# Shaping a minibinder for a Rothia I36 peptidase inhibitor

How can a small protein grip a surface that mixes aromatic rings, charged side chains and exposed backbone? Rings favor nonpolar cover, while polar groups need partners to replace the water they lose. That is the problem posed by this site on a family I36 peptidase inhibitor from Rothia.

Target sequence: MLASTLALGAIVPLTITPASAVPHCPAGATCLYDDIWFGGRHQTYYNHEVSWIGDYMNDRTSSYVLGATTDREHPYHLFYQHINYGGASFYDRKGKAHSDLRGVYFPGGGNWSDEISSHQHATR

Starting binder, 76 residues: MTDKEAFEKIYSELQKSIKIVAEGLVSKDGNTYTVSFLYEDQEDGDFDEFEVTLYPDRTVTFKNLPKNVDVKNLKV

The predicted pose of the binder on its target:
Amino acid sequence: MLASTLALGAIVPLTITPASAVPHCPAGATCLYDDIWFGGRHQTYYNHEVSWIGDYMNDRTSSYVLGATTDREHPYHLFYQHINYGGASFYDRKGKAHSDLRGVYFPGGGNWSDEISSHQHATR
Amino acid sequence: MTDKEAFEKIYSELQKSIKIVAEGLVSKDGNTYTVSFLYEDQEDGDFDEFEVTLYPDRTVTFKNLPKNVDVKNLKV
């Protein structure tokens, strides 16, 4: 027989940080998602330098999760419009996520939805 | 009057004296906006970041600006 655990299983985290809506991404990794709000298919990149994200995710990334930093002194990750770290770029800190790249803009206009082609850890 | 136009003016002015590598994401708290920027520190070649905060009354504040950056021109 099973004791009722529904009251325990129904506990919603009440922390100030809204971490429960963001999927887990392993420390040091980069997790790219096809749809906004971490939806659709995804690819996890364990390498620190990814000069080409591959055919499946190329020009299809709409949201991301960055795993926690493994280097507190240089906790930055850069995203690039073209392969081999070319074109426009933006950055975020490790451990951050973004649910909708349509809200991330190039300098001077345009947005980053479906634009990421390469990405890497900053080593400096 | 737009918040984007205010940030574009700020960015354009700071680029004159800071080697900005990448723009970070916009953080919004009510009608207060904060944007971080990644820059190359000319003294040691390492990347570091500074923040710009734009308040509803068009007050602009900065955090961790590189040395010798003149911000007195940044009224919006």

All structures and outcomes here come from computational prediction, with nothing measured. Each round edits the best design so far, called the reference. Residues belong to the binder unless identified as the target's.

## The binder's loop and nearby strands

Round 1. Loop residue Val26 and Ser27, in strand 2, have no steady target contact. Should V26F+S27T be avoided?

Result: No, it boosts predicted binding and becomes the reference. The pose shifts: Phe26 packs against target Tyr105 and Pro107 and forms a backbone hydrogen bond with that tyrosine. Thr27 meets target Val104, and Lys28 reaches target Tyr105. Covering this loop probably helps, though neither edit can be credited alone.

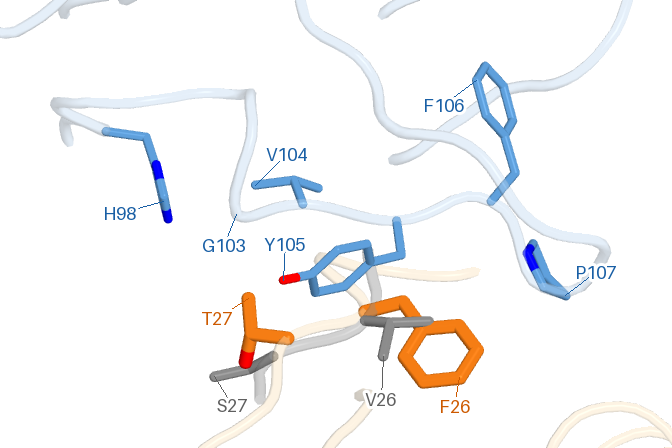
V26F+S27T near target Val104, Tyr105 and Pro107, overlaid on the new pose, with old side chains gray, new ones orange and target residues blue. The close-ups each come from a single predicted structure, whose polar contacts are dashed; the text goes by what most predictions agree on, which may be fewer bonds.

Round 2. Phe37, in strand 3, grazes target Tyr91. Which is predicted to bind more tightly, the F37Y variant or the reference?

Result: Neither; they look equivalent, so the reference stays. Tyr37 also only brushes the target, and its hydroxyl gains no evident partner.

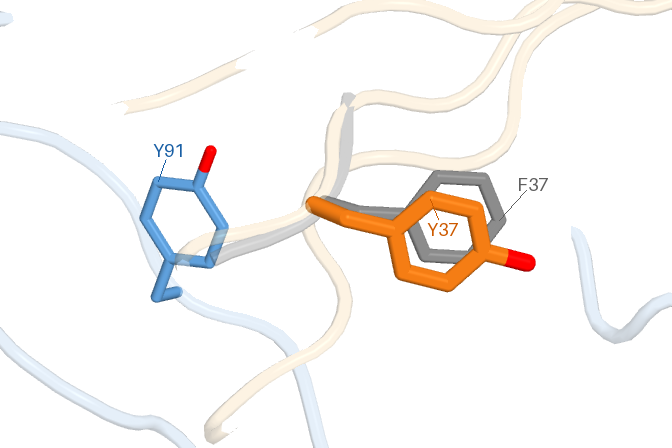
F37Y beside target Tyr91.

Round 3. Thr27 touches target Val104, while Phe47, in strand 4, lies against target Tyr76, Ala122 and Arg124. Is T27H+F47E deleterious?

Result: Yes, severely so in the prediction, which finds no reliable pose. Glutamate might pair with arginine but cannot replace a ring's broad packing, and histidine may fit poorly too.

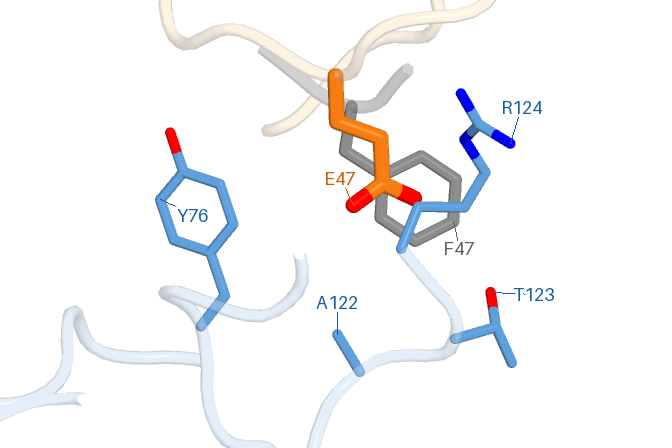
F47E near target Tyr76, Ala122 and Arg124.

## Around the rim

Round 4. Glu40, in strand 3, forms a salt bridge with target Arg124. Is predicted binding lower or higher after E40G?

Result: Neither; it is essentially the same, and the edit is not kept. Gly40 makes no steady contact. The bridge seems dispensable, perhaps because water competes for both charges.

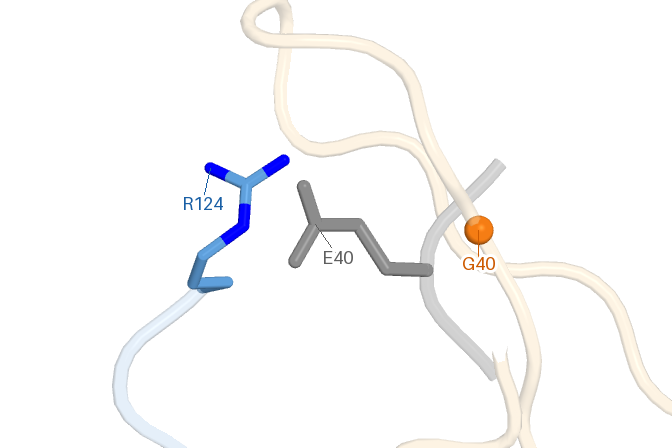
E40G beside target Arg124.

Round 5. Loop residue Gly24 skims target Phe90 and Tyr91, and Thr27 rests on target Val104. Should G24V+T27R be avoided?

Result: Yes, predicted binding drops sharply and the pose becomes uncertain. Valine may strain a loop that relies on glycine's flexibility, or the long, charged arginine may suit its nonpolar neighbor poorly.

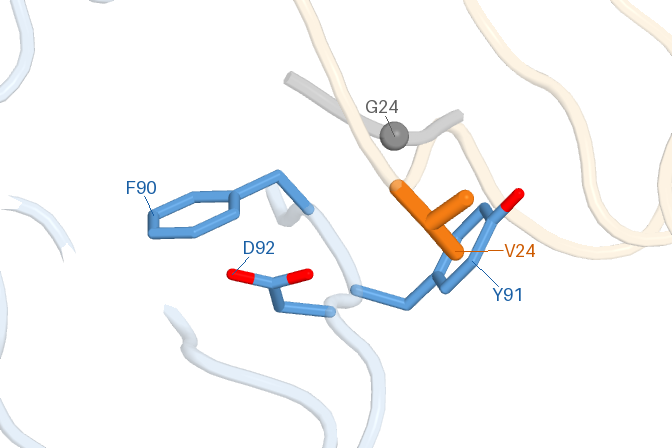
G24V near target Phe90, Tyr91 and Asp92, overlaid on the reference pose.

Round 6. Lys28, in strand 2, lies against target Tyr105, and Glu40 pairs with target Arg124. Which should bind more tightly, the K28I+E40Q variant or the reference?

Result: The reference, by a wide predicted margin; the variant has no dependable pose. Since glycine was tolerated at position 40, suspicion falls on Ile28, which may lack lysine's reach along the ring, but it is not tested alone.

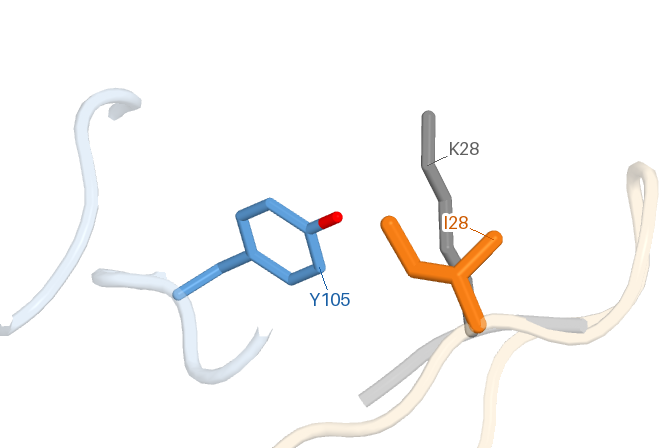
K28I beside target Tyr105, overlaid on the reference pose.

Round 7. Lys4, in the first helix, packs against target Gly108. Is K4Q deleterious?

Result: No; it is predicted to be advantageous and joins the reference. Gln4 only lightly touches target Pro107 and Gly108. A like-charge approach between binder Asp46 and target Glu73 disappears, but it also did in neutral rounds 2 and 4, so the gain lacks a clear explanation.

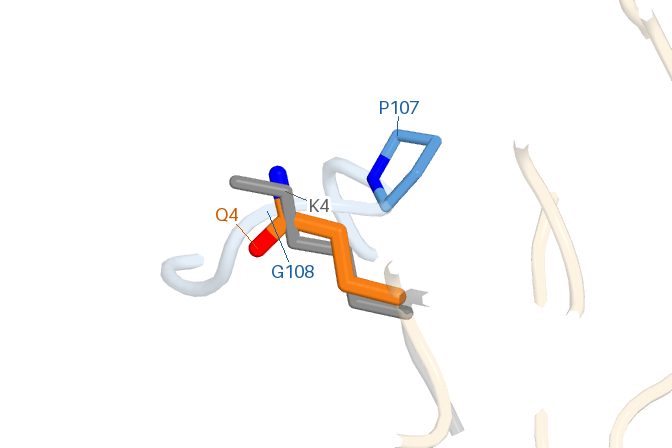
K4Q near target Pro107 and Gly108.

## The strands facing target Tyr91

Round 8. Glu23, in strand 1, forms a backbone hydrogen bond with target Tyr91, which Phe37 grazes. Is predicted binding lower or higher after E23R+F37W?

Result: Much lower. Both contacts survive, but packing is lost between Leu25 and target Asp92, Thr27 and target Val104, and Glu49 and target Tyr76. The larger side chains may disturb how the sheet sits.

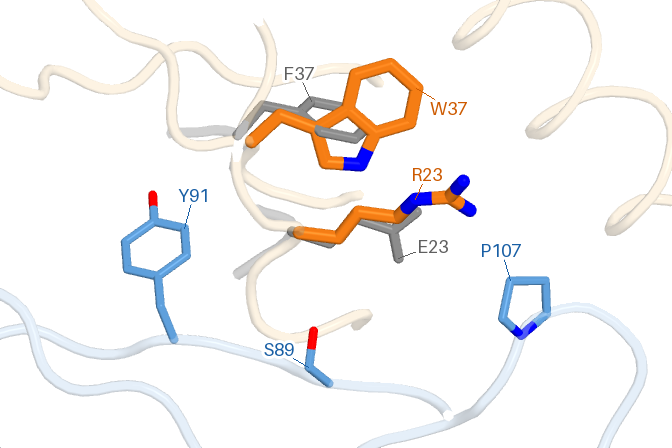
E23R+F37W near target Ser89, Tyr91 and Pro107.

Round 9. Gly24 brushes target Phe90 and Tyr91, and Asp48, in strand 4, brushes target Tyr76. Should G24D+D48G be avoided?

Result: Yes, predicted binding falls steeply, with no convincing pose. This second replacement of Gly24 again suggests a need for glycine, although Gly48 could instead be loosening its strand.

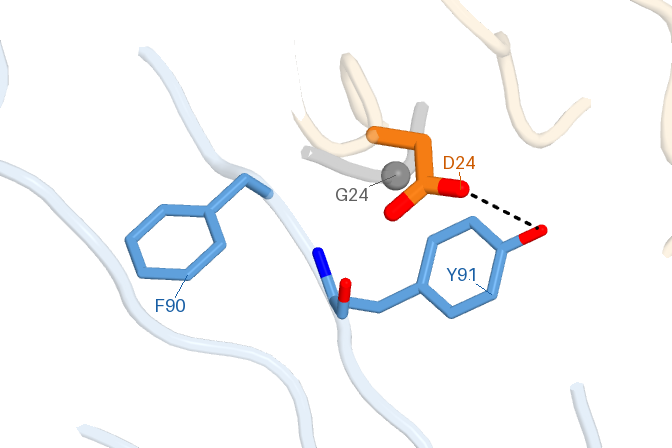
G24D near target Phe90 and Tyr91.

Round 10. Glu49, in strand 4, packs against target Tyr76 and Tyr91, hydrogen-bonds to the latter and forms a salt bridge with target Arg93. Which is expected to bind more tightly, the E49V variant or the reference?

Result: The reference is predicted to be far stronger, and the variant cannot be placed reliably. Valine is short and offers neither polar interaction, which likely explains the loss.

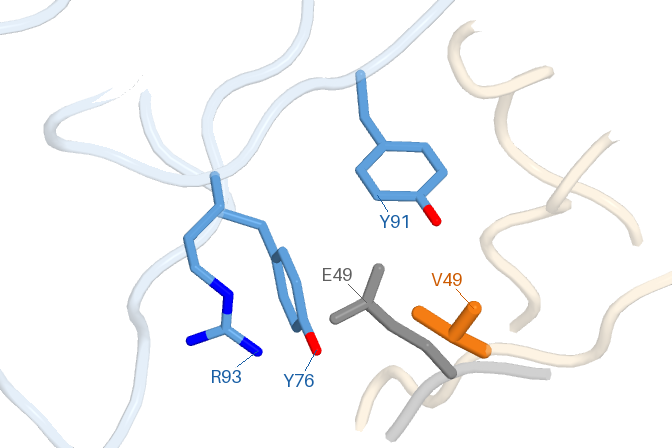
E49V near target Tyr76, Tyr91 and Arg93.

Round 11. Ala22, in strand 1, sits against target Tyr91, and Thr27 against target Val104. Is A22S+T27R deleterious?

Result: Yes, predicted binding suffers greatly. The pose shifts, and Ser22 hydrogen-bonds to target Ser89 and the backbone from there to Tyr91. However, Arg27 has no steady contact, Phe26 loses target Tyr105, and Leu25 loses target Asp92. The new hydrogen bonds apparently cannot make up for the lost loop contacts.

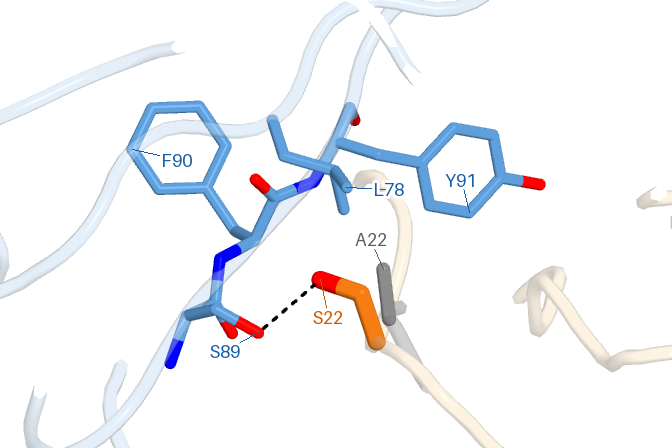
A22S near target Ser89, Phe90 and Tyr91, overlaid on the new pose.

## The binder's sheet and loops

Round 12. Tyr33, in strand 3, and loop residue Asn73 have no steady target contact. Is predicted binding lower or higher after Y33F+N73K?

Result: Higher, and both edits are carried forward. Neither new residue makes a steady contact, so any benefit is probably indirect, perhaps through the binder's fold.

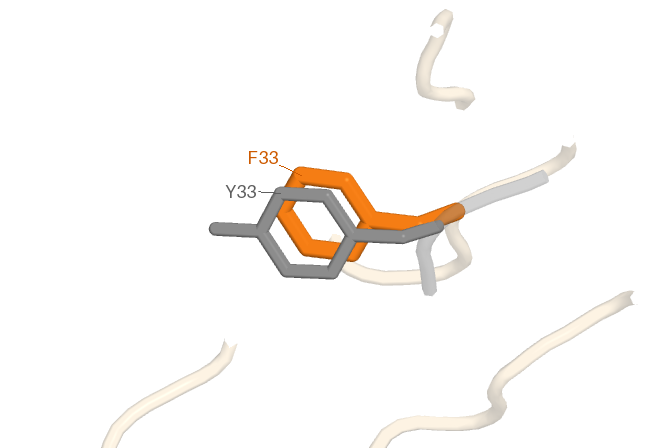
Y33F, with no target residue close enough to draw.

Round 13. Loop residue Leu25 nestles among target Phe90, Asp92, His98 and Val104, while Glu49 links target Tyr91 and Arg93. Should L25E+E49D be avoided?

Result: Yes, predicted binding plunges and no pose is trustworthy. Glu25 would bring charge into a largely nonpolar patch beside an aspartate, and Asp49 may be too short to reach its partners. Either could be responsible.

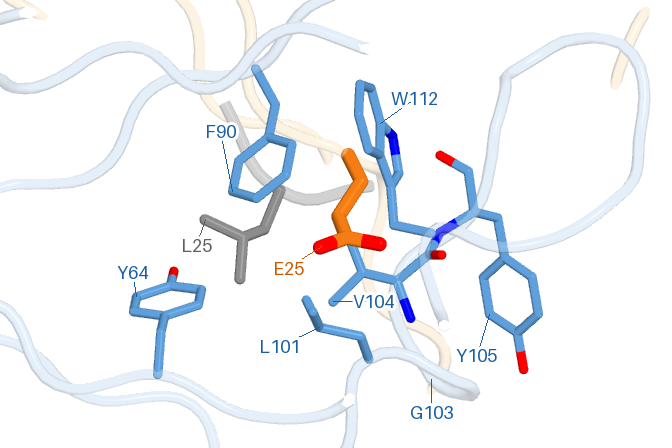
L25E near target Phe90, Val104 and Tyr105, overlaid on the reference pose.

Round 14. Phe37 still grazes target Tyr91, and the reference has gained K4Q+Y33F+N73K since round 2. Which should bind more tightly now, the F37Y variant or the reference?

Result: The reference, by a large predicted margin; the variant's pose is unresolved. Contacts do not explain why a previously neutral edit now hurts. Its effect may depend on the surrounding sequence.

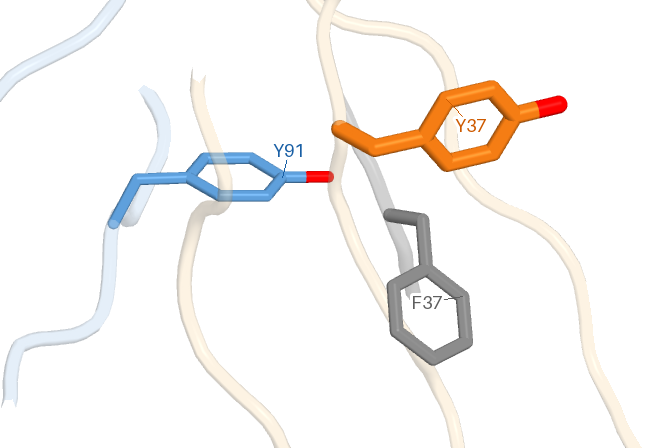
F37Y beside target Tyr91, overlaid on the reference pose.

Round 15. Glu49 retains its contacts with target Tyr76, Tyr91 and Arg93. Is E49V deleterious in the current reference?

Result: Yes, again strongly in the prediction, with no credible pose. The repeat supports a need for glutamate's reach and carboxylate.

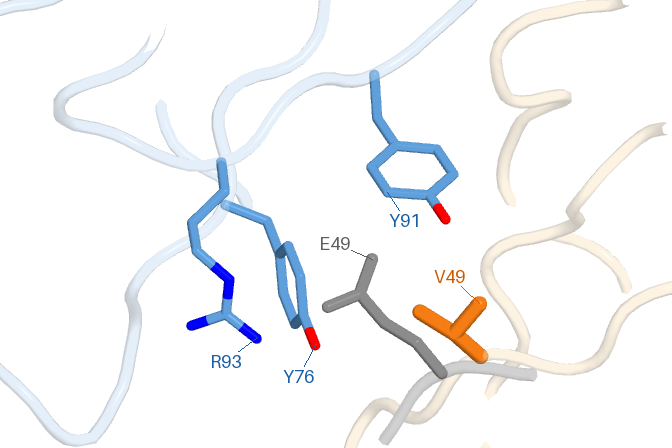
E49V beside target Tyr76, Tyr91 and Arg93.

Round 16. Leu38, in strand 3, shares target Tyr76 and Tyr91 with Glu49. Is predicted binding lower or higher after L38Y+E49L?

Result: Far lower, with the pose left uncertain. Leucine, like valine, cannot make the polar links at position 49. That may be enough, though Tyr38 could also crowd the target's rings.

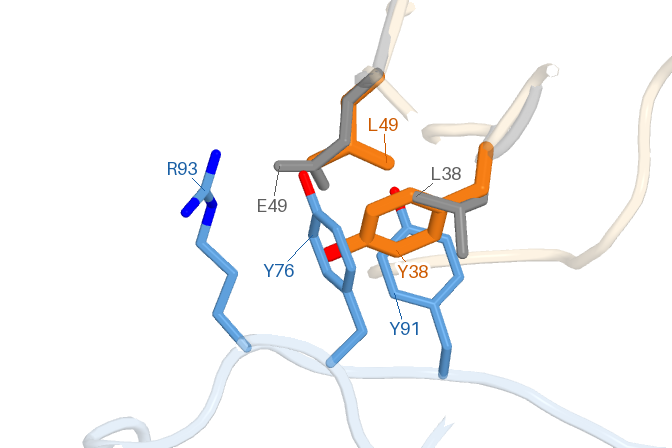
L38Y+E49L near target Tyr76, Tyr91 and Arg93, overlaid on the reference pose.

## The first strand and helix

Round 17. Ala22 packs against target Tyr91. Should A22V be avoided?

Result: Yes, predicted binding drops heavily, even though Val22 touches target Ser89 and Phe90 as well as Tyr91. Its branched side chain may fit poorly where the two strands meet.

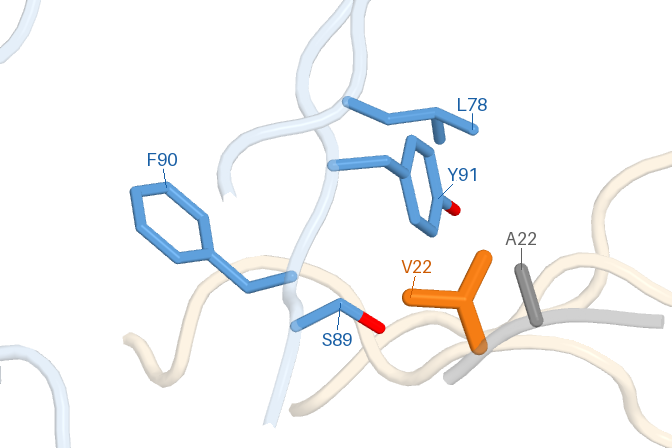
A22V near target Ser89, Phe90 and Tyr91.

Round 18. Gln15, in the first helix, has no steady target contact. Which is predicted to bind more tightly, the Q15N variant or the reference?

Result: The Q15N variant, which becomes the reference. Asn15 makes no steady contact either, leaving the gain unexplained by the interface.

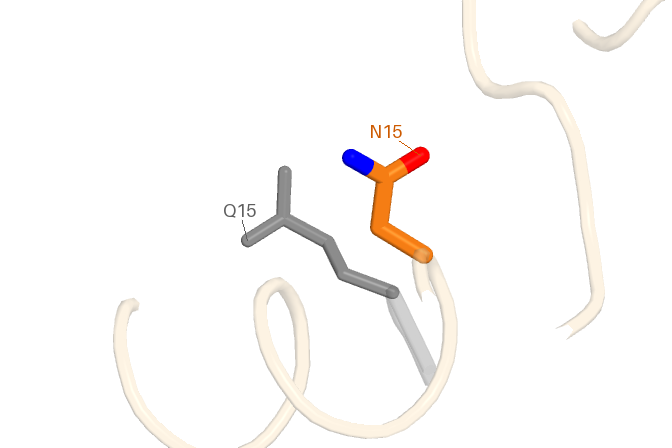
Q15N, with no target residue close enough to draw.

Round 19. Glu23 pairs its backbone with target Tyr91, which Phe37 lightly touches. Is E23A+F37Q deleterious?

Result: Yes, predicted binding is much weaker, with no reliable pose. Alanine can still form backbone hydrogen bonds, so the loss may reflect a less stable sheet, with either edit contributing.

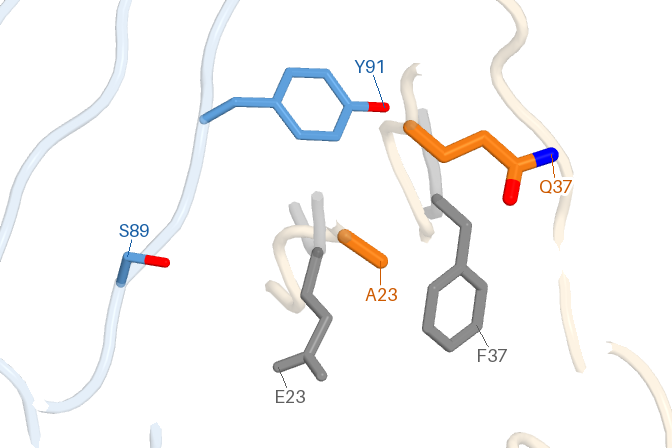
E23A+F37Q near target Ser89 and Tyr91, overlaid on the reference pose.

## What this target wants

The best design is the round 18 variant, carrying K4Q+Q15N+V26F+S27T+Y33F+N73K. It is predicted to bind far better than the start, with a confidently modelled interface.

Final sequence: MTDQEAFEKIYSELNKSIKIVAEGLFTKDGNTFTVSFLYEDQEDGDFDEFEVTLYPDRTVTFKNLPKNVDVKKLKV

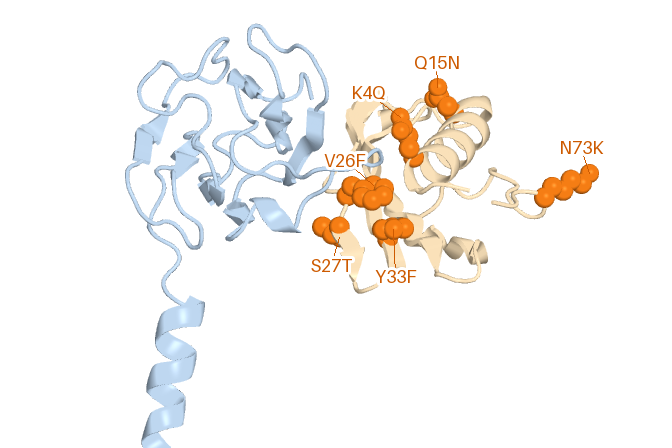
The final complex, with the target pale blue, the binder pale orange and side chains changed from the start as orange spheres.

The predictions favor a binder organized around target Tyr91. Small Ala22 and nonpolar Leu38 pack against it, Glu23 pairs with its backbone, and Ser36 hydrogen-bonds to it. Glu49 has the clearest support, with a long acidic side chain that reaches both target Tyr91 and Arg93.

On one flank, the predictions favor nonpolar Leu25 against target Phe90 and Val104, and aromatic Phe26 against target Tyr105 and Pro107, joined along that loop by Lys28, Gln4 and Phe7. On the other, Phe47 covers target Tyr76, Ala122 and Arg124, while the Glu40 salt bridge appears optional.

The edits to avoid, on these predictions, are those that remove the carboxylate at position 49 or add branched bulk at 22. Replacing Gly24 or Phe37, putting large residues at 27, or adding charge at 25 or 47 also looks risky, although that evidence comes mostly from paired edits.